The target is the chaperone NapD from Marinobacterium.

Target sequence: MDERLHIASLIVYLRTRHLAGFRRWVTGFGNLEIAMESPEGKLVLVAELPSHGAINALLEQLQERPGVLNAVLVYHEELDASRCEEPLPQPATATDVVRIAGES

Starting nanobody, numbered sequentially along the chain: QVQLVESGGGLVQAGGSLRLSCAASGRTSSLVVMAWFRQAPGKEREFVAAVLKEGIPFYADSVKGRFTISRDNAKNTVFLQMNSLKPEDTAVYYCAAQPRIRRMPDASEYDYWGQGTQVTVSS

The predicted pose of the binder on its target:
């Protein structure tokens, strides 16, 4: 069975007083990075994950973070690539991953 | 494989407006992020704005509130509306694209580049 790599990009809207803690939380992952952020708390994250279920679990964890107003998947690609060697965020539960956030 | 061609540059008085366009051709399915960078003489190329395929925009602090990026996916075209122009905005403006989202302010992360269009803002 081929190990598939899922490249997921997410938009997170976050209250700005929580930005420093959020950045720190992101650095605890080897497979998650901030591709862009704005001063009003809009961030683009990119994650390398082993499955669609892991994407859903990450979205759930994001929704539970202090100050996160919304988190939505905006891009997803499956690749036949080398395995991710770093641990992935543990899923909490399967949830509805789609929510459209307003933006400026 | 992807060609980007900018247009719309020119000379404008401070306080004026210009609209830049960047038309993409070739394998345009690989244009997940489209962006504008600019380079003034003697300076490094700097990020101006980027827009995702979903239309979600991001801006450098120096242009926020004055510039608006947008894209027309059916025509594979990205636009930069530049209002309230200042002499500091004088630069060659480059269109760029990423086939996958990576660090968006980092010019080294962009695979495709246009030739640039000159914008000159006189005081």
């Amino acid at each position: 069975m081929d190990e598939r790599l899922h490249i997921a990009s997410l938009i997170v809207y976050l209250r700005t007083r929580h930005l420093a803690g959020f950045r720190r939380w992101v650095t605890g992952f080897g497979n998650l990075e901030i591709a862009m952020e704005s001063p009003e708390g809009k961030l683009v994250l990119v994650a390398e994950l082993p499955s669609h279920g892991a994407i859903n679990a990450l979205l759930e964890q994001l929704q539970e973070r202090p100050g996160v107003l919304n988190a939505v998947l905006v891009y997803h690609e499956e690749l036949d690539a080398s395995r991710c060697e770093e641990p992935l965020p543990q899923p909490a539960t399967a949830t509805d991953v789609v929510r459209i956030a307003g933006e400026s | 494989q992807v060609q980007l061609v900018e247009s719309g540059g020119g000379l404008v008085q401070a306080g004026g407006s210009l609209r830049l366009s960047c038309a993409a051709s070739g394998r345009t399915s690989s244009l997940v992020v489209m962006a504008w960078f600019r380079q003034a003489p003697g300076k490094e190329r700097e990020f101006v704005a980027a827009v995702l395929k979903e239309g979600i925009p991001f801006y450098a602090d120096s242009v926020k509130g004055r510039f608006t990026i947008s894209r027309d996916n059916a025509k594979n075209t990205v636009f930069l509306q530049m209002n309230s122009l200042k002499p500091e905005d004088t630069a060659v403006y480059y269109c760029a694209a990423q086939p996958r989202i990576r660090r968006m302010p980092d010019a080294s992360e962009y695979d495709y580049w246009g030739q640039g269009t000159q914008v000159t803002v006189s005081s």

All structures and binding outcomes here are computed predictions, with no experimental measurement behind them.

With p.Arg100Gln, the predicted hold of the binder on the target loosens sharply. In the starting design, Arg100 of CDR3 lies against target Ile7 and Tyr75; with glutamine, the complex cannot be modelled reliably. The shorter, neutral side chain may lack the reach or charge this site needs. The starting design remains the incumbent, the best so far and the basis for the next design.

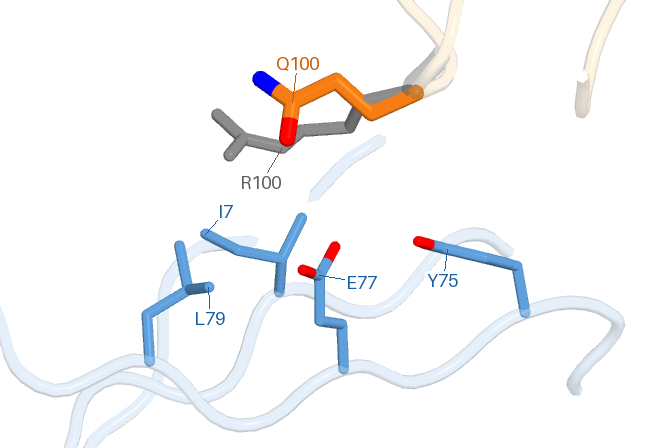
Close-up of p.Arg100Gln on the earlier pose near target Ile7, Tyr75 and Glu77, with the old side chain gray, the new one orange and target residues blue. Throughout, dashed lines are the polar contacts of just the one model drawn; the text goes by what most predictions agree on, which may be fewer bonds.

Consider p.Arg102Phe + p.Met104Tyr + p.Pro105Trp. Relative to the incumbent, predicted affinity is greatly lowered. In the incumbent's CDR3, Arg102 grazes target Ala35, Met104 makes a backbone-to-backbone hydrogen bond with Ala35 and rests on target Met36 and Val44, and Pro105 also meets Met36. No dependable pose emerges for the variant. Three aromatic rings may crowd the loop, but their effects cannot be separated.

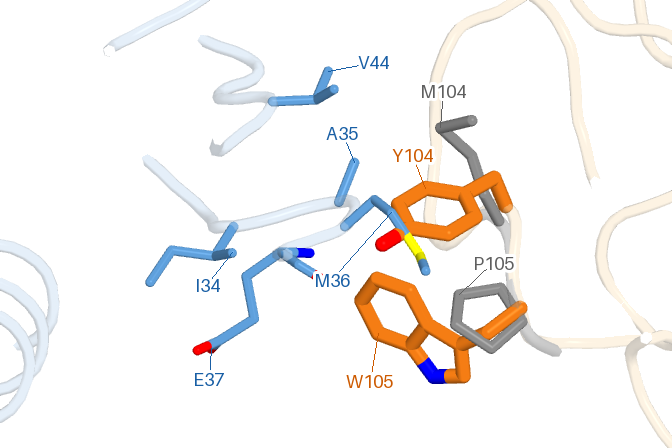
The p.Met104Tyr and p.Pro105Trp replacements on the earlier pose, by target Ala35, Met36 and Val44.

Where p.Arg102His is made, the binder's computed affinity falls steeply. The binding arrangement becomes uncertain, which the arginine's faint contact with target Ala35 does not explain. A residue that hardly meets the target can still matter, perhaps through its charge or by supporting its own loop.

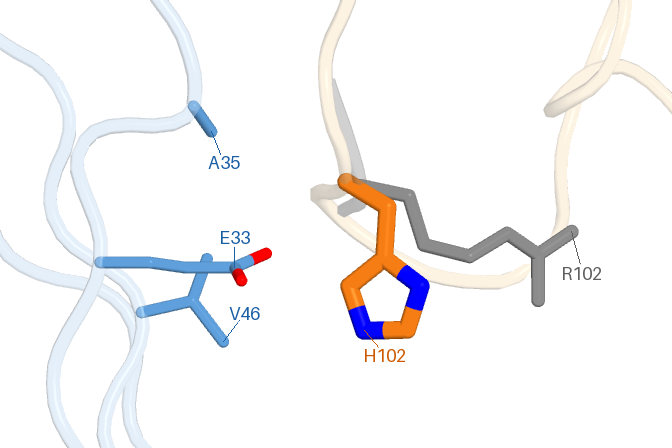
The p.Arg102His replacement on the earlier pose, by target Glu33, Ala35 and Val46.

With p.Arg100Ile + p.Arg102Ile, the modelled hold loosens drastically. No trustworthy placement succeeds the old contacts with target Ile7, Tyr75 and Ala35. Isoleucine is hydrophobic, but it is also short, branched and uncharged, so it may be a poor substitute at either position.

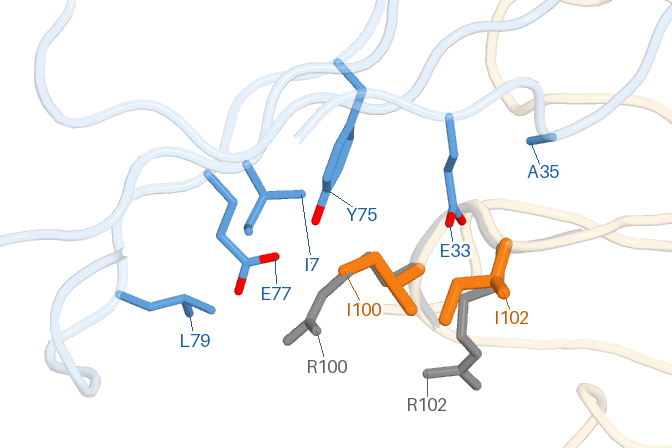
The p.Arg100Ile + p.Arg102Ile design on the earlier pose, by target Ile7, Ala35 and Tyr75.

Consider p.Leu52Phe + p.Phe58Leu + p.Met104Leu. Expected affinity is far below the incumbent's. In CDR2, Leu52 originally brushes target Ile11, Val44 and Val74, while Phe58 sits against target Met36, Lys42 and Val44, sharing a patch with the binder's Met104. The variant finds no clear pose. All three replacements stay hydrophobic, which suggests that shape matters too.

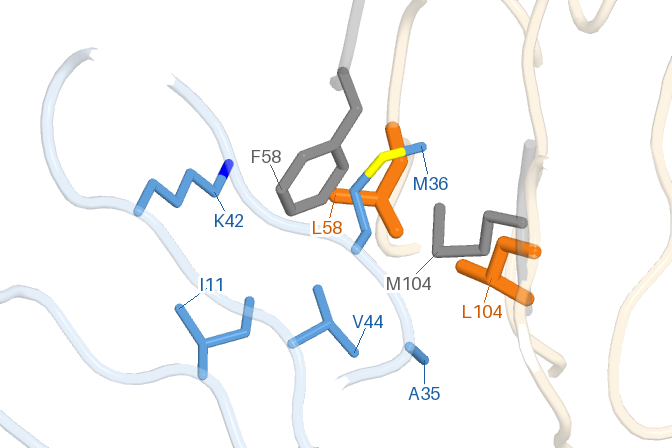
The p.Phe58Leu and p.Met104Leu replacements by target Met36, Lys42 and Val44.

Where p.Glu54Phe + p.Arg100Phe + p.Arg102Gln is made, predicted affinity drops a long way. Glu54 of CDR2 rests on target Val74 in the incumbent, but the new contacts cannot be assigned. Losing both arginines could suffice to explain this, so the design says little about phenylalanine at 54.

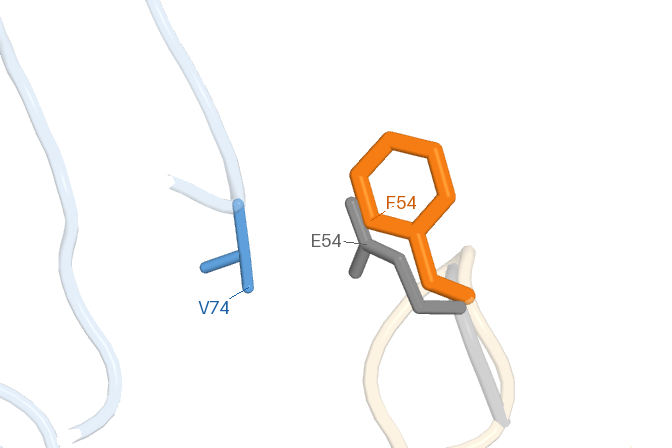
The p.Glu54Phe replacement on the earlier pose, by target Val74.

With p.Ile101Thr + p.Arg102Lys, the computed hold loosens severely. Ile101 of CDR3 nestles against target Ser9, Val44 and Val46, and the variant has no reliable pose. Threonine may be too polar for the two valines. Alternatively, lysine may fail to stand in for arginine despite keeping its charge.

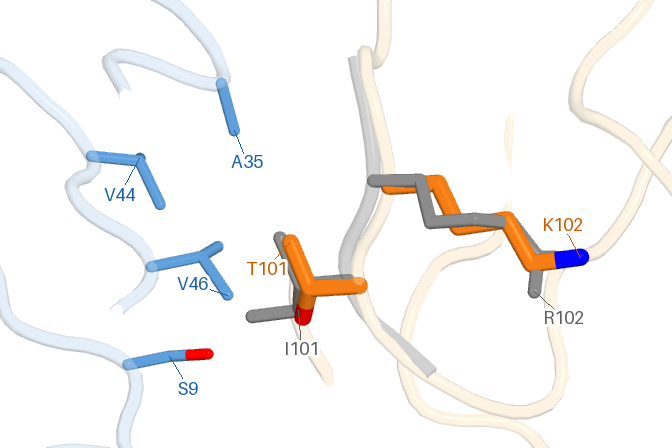
The p.Ile101Thr + p.Arg102Lys design on the earlier pose, by target Ser9, Ala35, Val44 and Val46.

Consider p.Pro57Thr + p.Pro99Thr. Relative to the incumbent, predicted affinity is raised. Position 57 in CDR2 keeps its backbone hydrogen bond to target Lys42, and position 99 in CDR3 still only skims target Tyr75. These unchanged contacts do not explain the gain, though removing proline's ring constraint may let either loop settle better. This design becomes the incumbent, carrying both threonines forward.

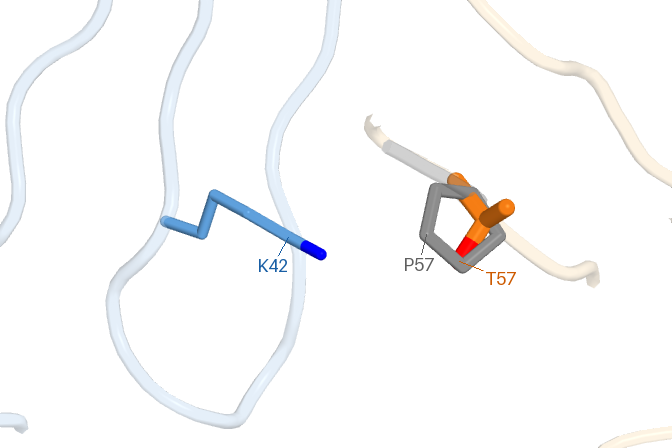
The p.Pro57Thr replacement by target Lys42, with the old binder laid onto the new pose.

Where p.Arg103Phe is made, modelled affinity is roughly preserved. Arg103 of CDR3 lies against target Glu33, whereas phenylalanine leans on target Ala35 and the binder shifts. The new nonpolar contact may offset the lost one. Without a clear gain, the incumbent stays.

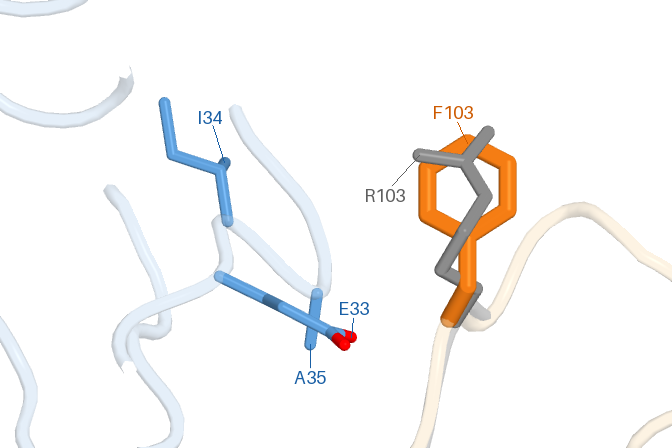
The p.Arg103Phe replacement by target Glu33, Ile34 and Ala35.

With p.Arg103Pro, the predicted hold loosens. Proline still touches target Glu33, but the pose moves. Since uncharged phenylalanine is tolerated here, lost charge alone is an unlikely cause; proline's small size or rigid backbone may be the difficulty.

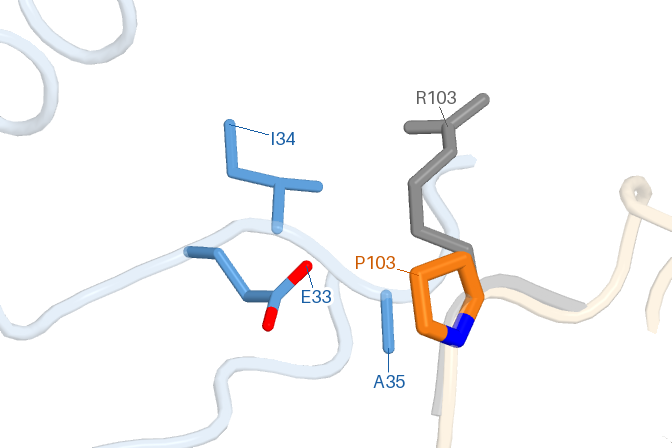
The p.Arg103Pro replacement by target Glu33, Ile34 and Ala35.

Consider p.Leu52Thr + p.Met104Ile. Computed affinity is greatly lowered relative to the incumbent. Leu52's light contact with target Ile11 and Val44, and Met104's contacts with target Ala35, Met36 and Val44, give way to an unresolved arrangement. Branched isoleucine might fit poorly where flexible methionine lies, although the polar threonine could equally be responsible.

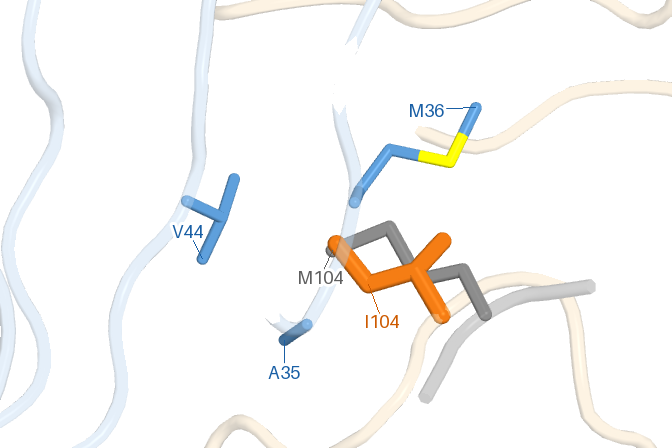
The p.Met104Ile replacement by target Ala35, Met36 and Val44.

Where p.Phe58Tyr + p.Arg100Leu + p.Arg103Glu is made, expected affinity plunges. In the present incumbent, Phe58 touches target Met36, Glu37, Ser38, Lys42 and Val44, Arg100 meets target Ile7, and Arg103 meets target Glu33. The variant cannot be placed with confidence. Swapping two positive charges for one negative charge may be unfavorable beside acidic target residues, but the tyrosine is also a suspect.

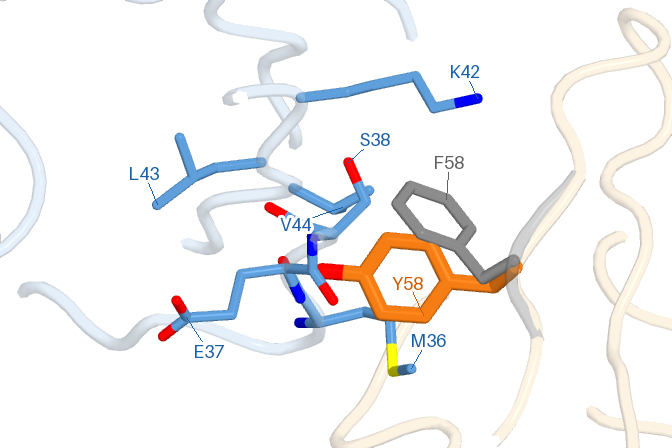
The p.Phe58Tyr replacement on the earlier pose, by target Met36, Glu37, Ser38, Lys42 and Val44.

With p.Arg100Lys + p.Ile101Arg, the modelled hold loosens greatly. The incumbent's contacts with target Ile7, Ser9, Val44 and Val46 have no dependable counterpart. Arginine at 101 would bring a charge against two valines, which is probably costly, so this design cannot show whether lysine alone would serve at 100.

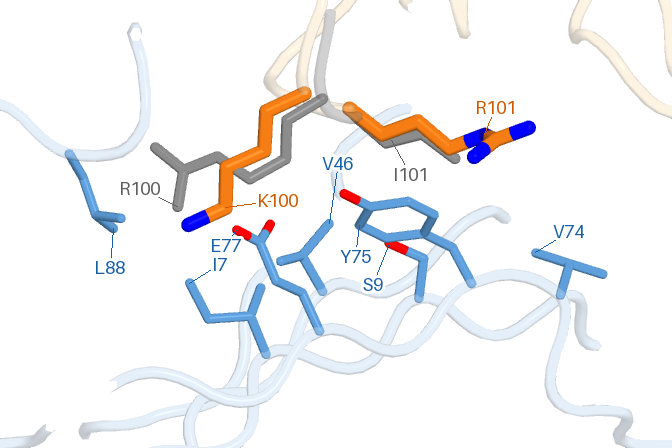
The p.Arg100Lys + p.Ile101Arg design on the earlier pose, by target Ile7, Ser9, Val46 and Glu77.

Consider p.Phe58Tyr by itself. Relative to the incumbent, predicted affinity is sharply lowered. Tyrosine touches the same five target residues as phenylalanine, so the contacts do not account for the loss. Its added hydroxyl may be cramped, or buried without a hydrogen-bond partner. This replacement could have been enough to sink the earlier triple design that contained it.

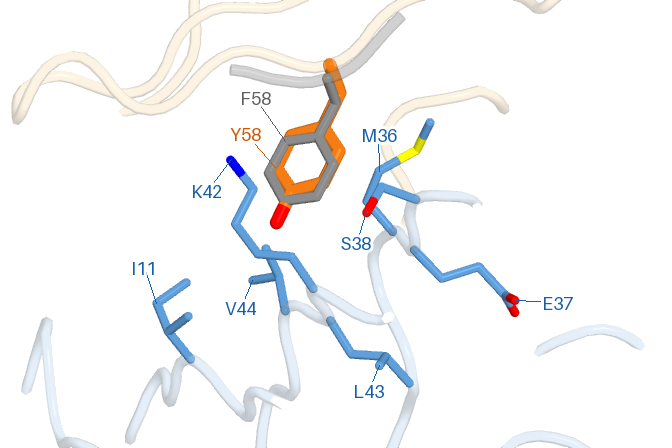
The p.Phe58Tyr replacement by target Met36, Glu37, Ser38, Lys42 and Val44.

Where p.Arg103Met is made, computed affinity slips. The side chain moves from target Glu33 to Ala35, the pose shifts, and the binder's Arg100 regains contact with target Tyr75. Phenylalanine makes the same switch to Ala35 without penalty, so perhaps its broad ring compensates better than a slender methionine. An extra contact elsewhere evidently does not guarantee a better design.

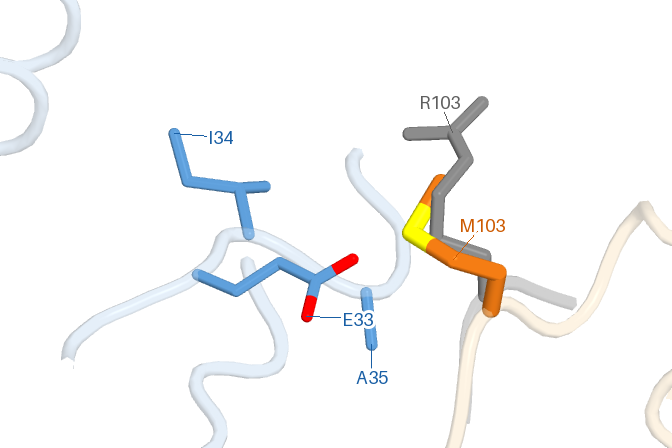
The p.Arg103Met replacement by target Glu33, Ile34 and Ala35.

With p.Arg27Asn + p.Met104Pro, the predicted hold loosens dramatically. No credible pose is found. Arg27 of CDR1 has no persistent target contact, so suspicion falls mainly on position 104, without proof. Proline lacks an amide hydrogen and restricts the main chain, which could disrupt the backbone pairing with target Ala35, and it cannot match methionine's reach over target Met36 and Val44.

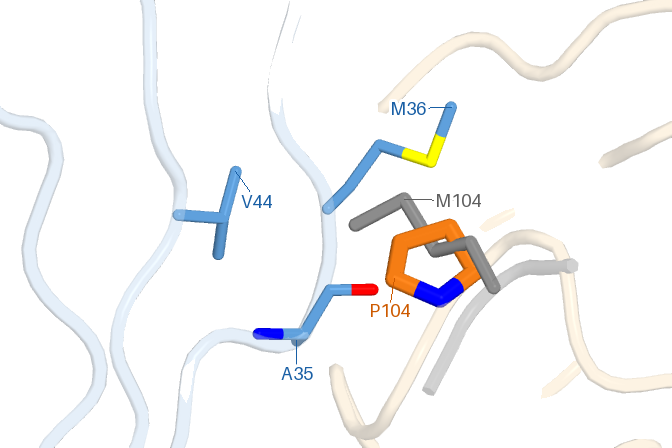
The p.Met104Pro replacement on the earlier pose, by target Ala35, Met36 and Val44.

Consider p.Val32Leu. Relative to the incumbent, modelled affinity is raised. This CDR1 position rests on target Tyr75 before and after, and the longer leucine plausibly covers the aromatic ring more fully. The gain comes even though the binder's Ile101 loses contact with target Val44. Leu32 joins the two threonines in the new incumbent.

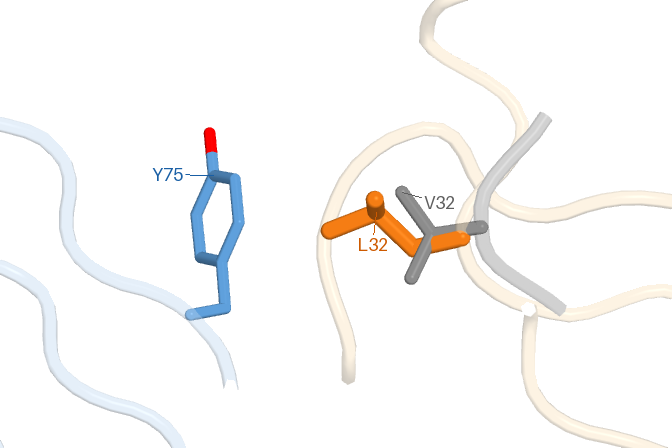
The p.Val32Leu replacement by target Tyr75.

Where p.Arg103Phe + p.Pro105Met is made, predicted affinity falls heavily. Arg103 and Pro105 meet target Glu33 and Met36 in the incumbent, while the variant's position is uncertain. Phenylalanine at 103 is tolerated alone in an earlier background, which points toward methionine at 105 or the combination, possibly through crowding.

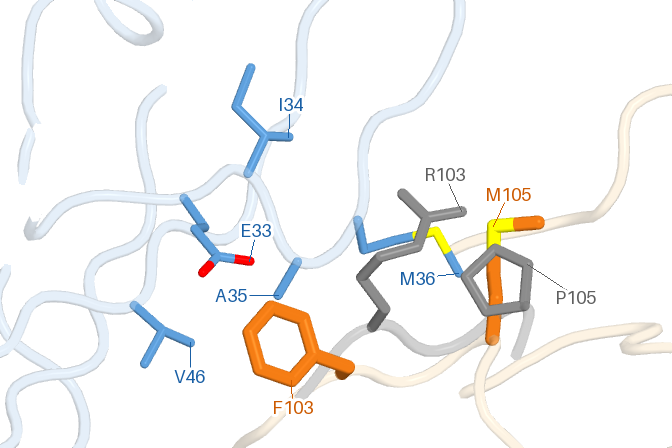
The p.Arg103Phe + p.Pro105Met design by target Glu33, Ala35 and Met36.

With p.Lys53Glu + p.Glu54Gln + p.Pro105Asp, the predicted hold of the binder on the target tightens. Position 53 in CDR2 has no lasting target contact either way, and Asp105 rests on target Met36 as proline does. Position 54 goes from simply touching target Val74 to hydrogen bonding with its backbone. Glutamine's amide can donate a hydrogen bond where a charged glutamate cannot, an attractive explanation, although no replacement here is tested alone. All three are kept.

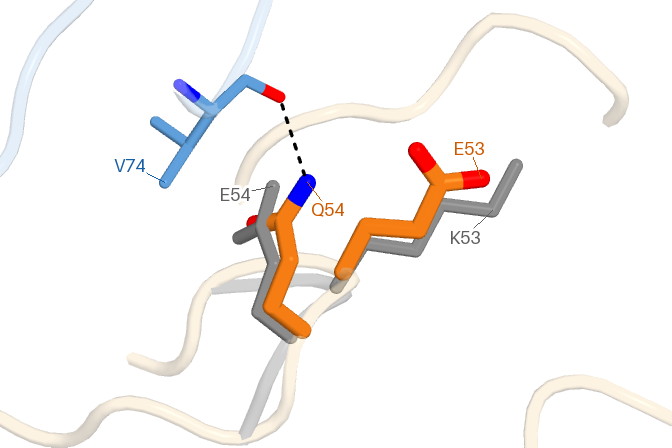
The p.Lys53Glu and p.Glu54Gln replacements, with target Val74.

This last incumbent is the best design overall, with a confidently modelled interface and predicted binding far better than at the start. It carries p.Val32Leu + p.Lys53Glu + p.Glu54Gln + p.Pro57Thr + p.Pro99Thr + p.Pro105Asp.

Final sequence: QVQLVESGGGLVQAGGSLRLSCAASGRTSSLLVMAWFRQAPGKEREFVAAVLEQGITFYADSVKGRFTISRDNAKNTVFLQMNSLKPEDTAVYYCAAQTRIRRMDDASEYDYWGQGTQVTVSS

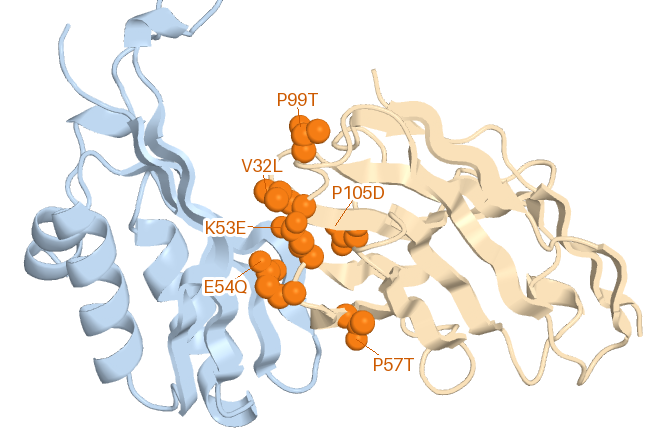
The whole final complex, with the target pale blue, the binder pale orange and side chains that differ from the start as orange spheres.

The predictions favor a binder that covers NapD's strands with closely fitted hydrophobic side chains. Binder Phe58 and Met104 lie over target Met36 and Val44, and framework Phe47 adds to the cover of Met36. Binder Ile101 meets target Ser9 and Val46, Ile56 meets target Ile11 and Lys42, and leucine is preferred to valine at 32 against target Tyr75.

Polar anchors accompany this packing: binder Met104 and Thr57 form backbone hydrogen bonds with target Ala35 and Lys42, respectively, and Gln54 bonds to the backbone of target Val74. In the final model, framework Lys64 forms a salt bridge with target Glu40, and binder Arg100 forms one with target Glu77 while resting on Ile7.

The predictions favor keeping the binder's arginines at 100 and 102, and either arginine or phenylalanine at 103. They argue against tyrosine at 58 and proline or methionine at 103. Replacing Leu52, Ile101 or Met104, or putting a large residue at 105, also looks risky, although that evidence comes only from combined replacements. The predicted gains come from modest changes that leave the central hydrophobic residues and the CDR3 arginines in place.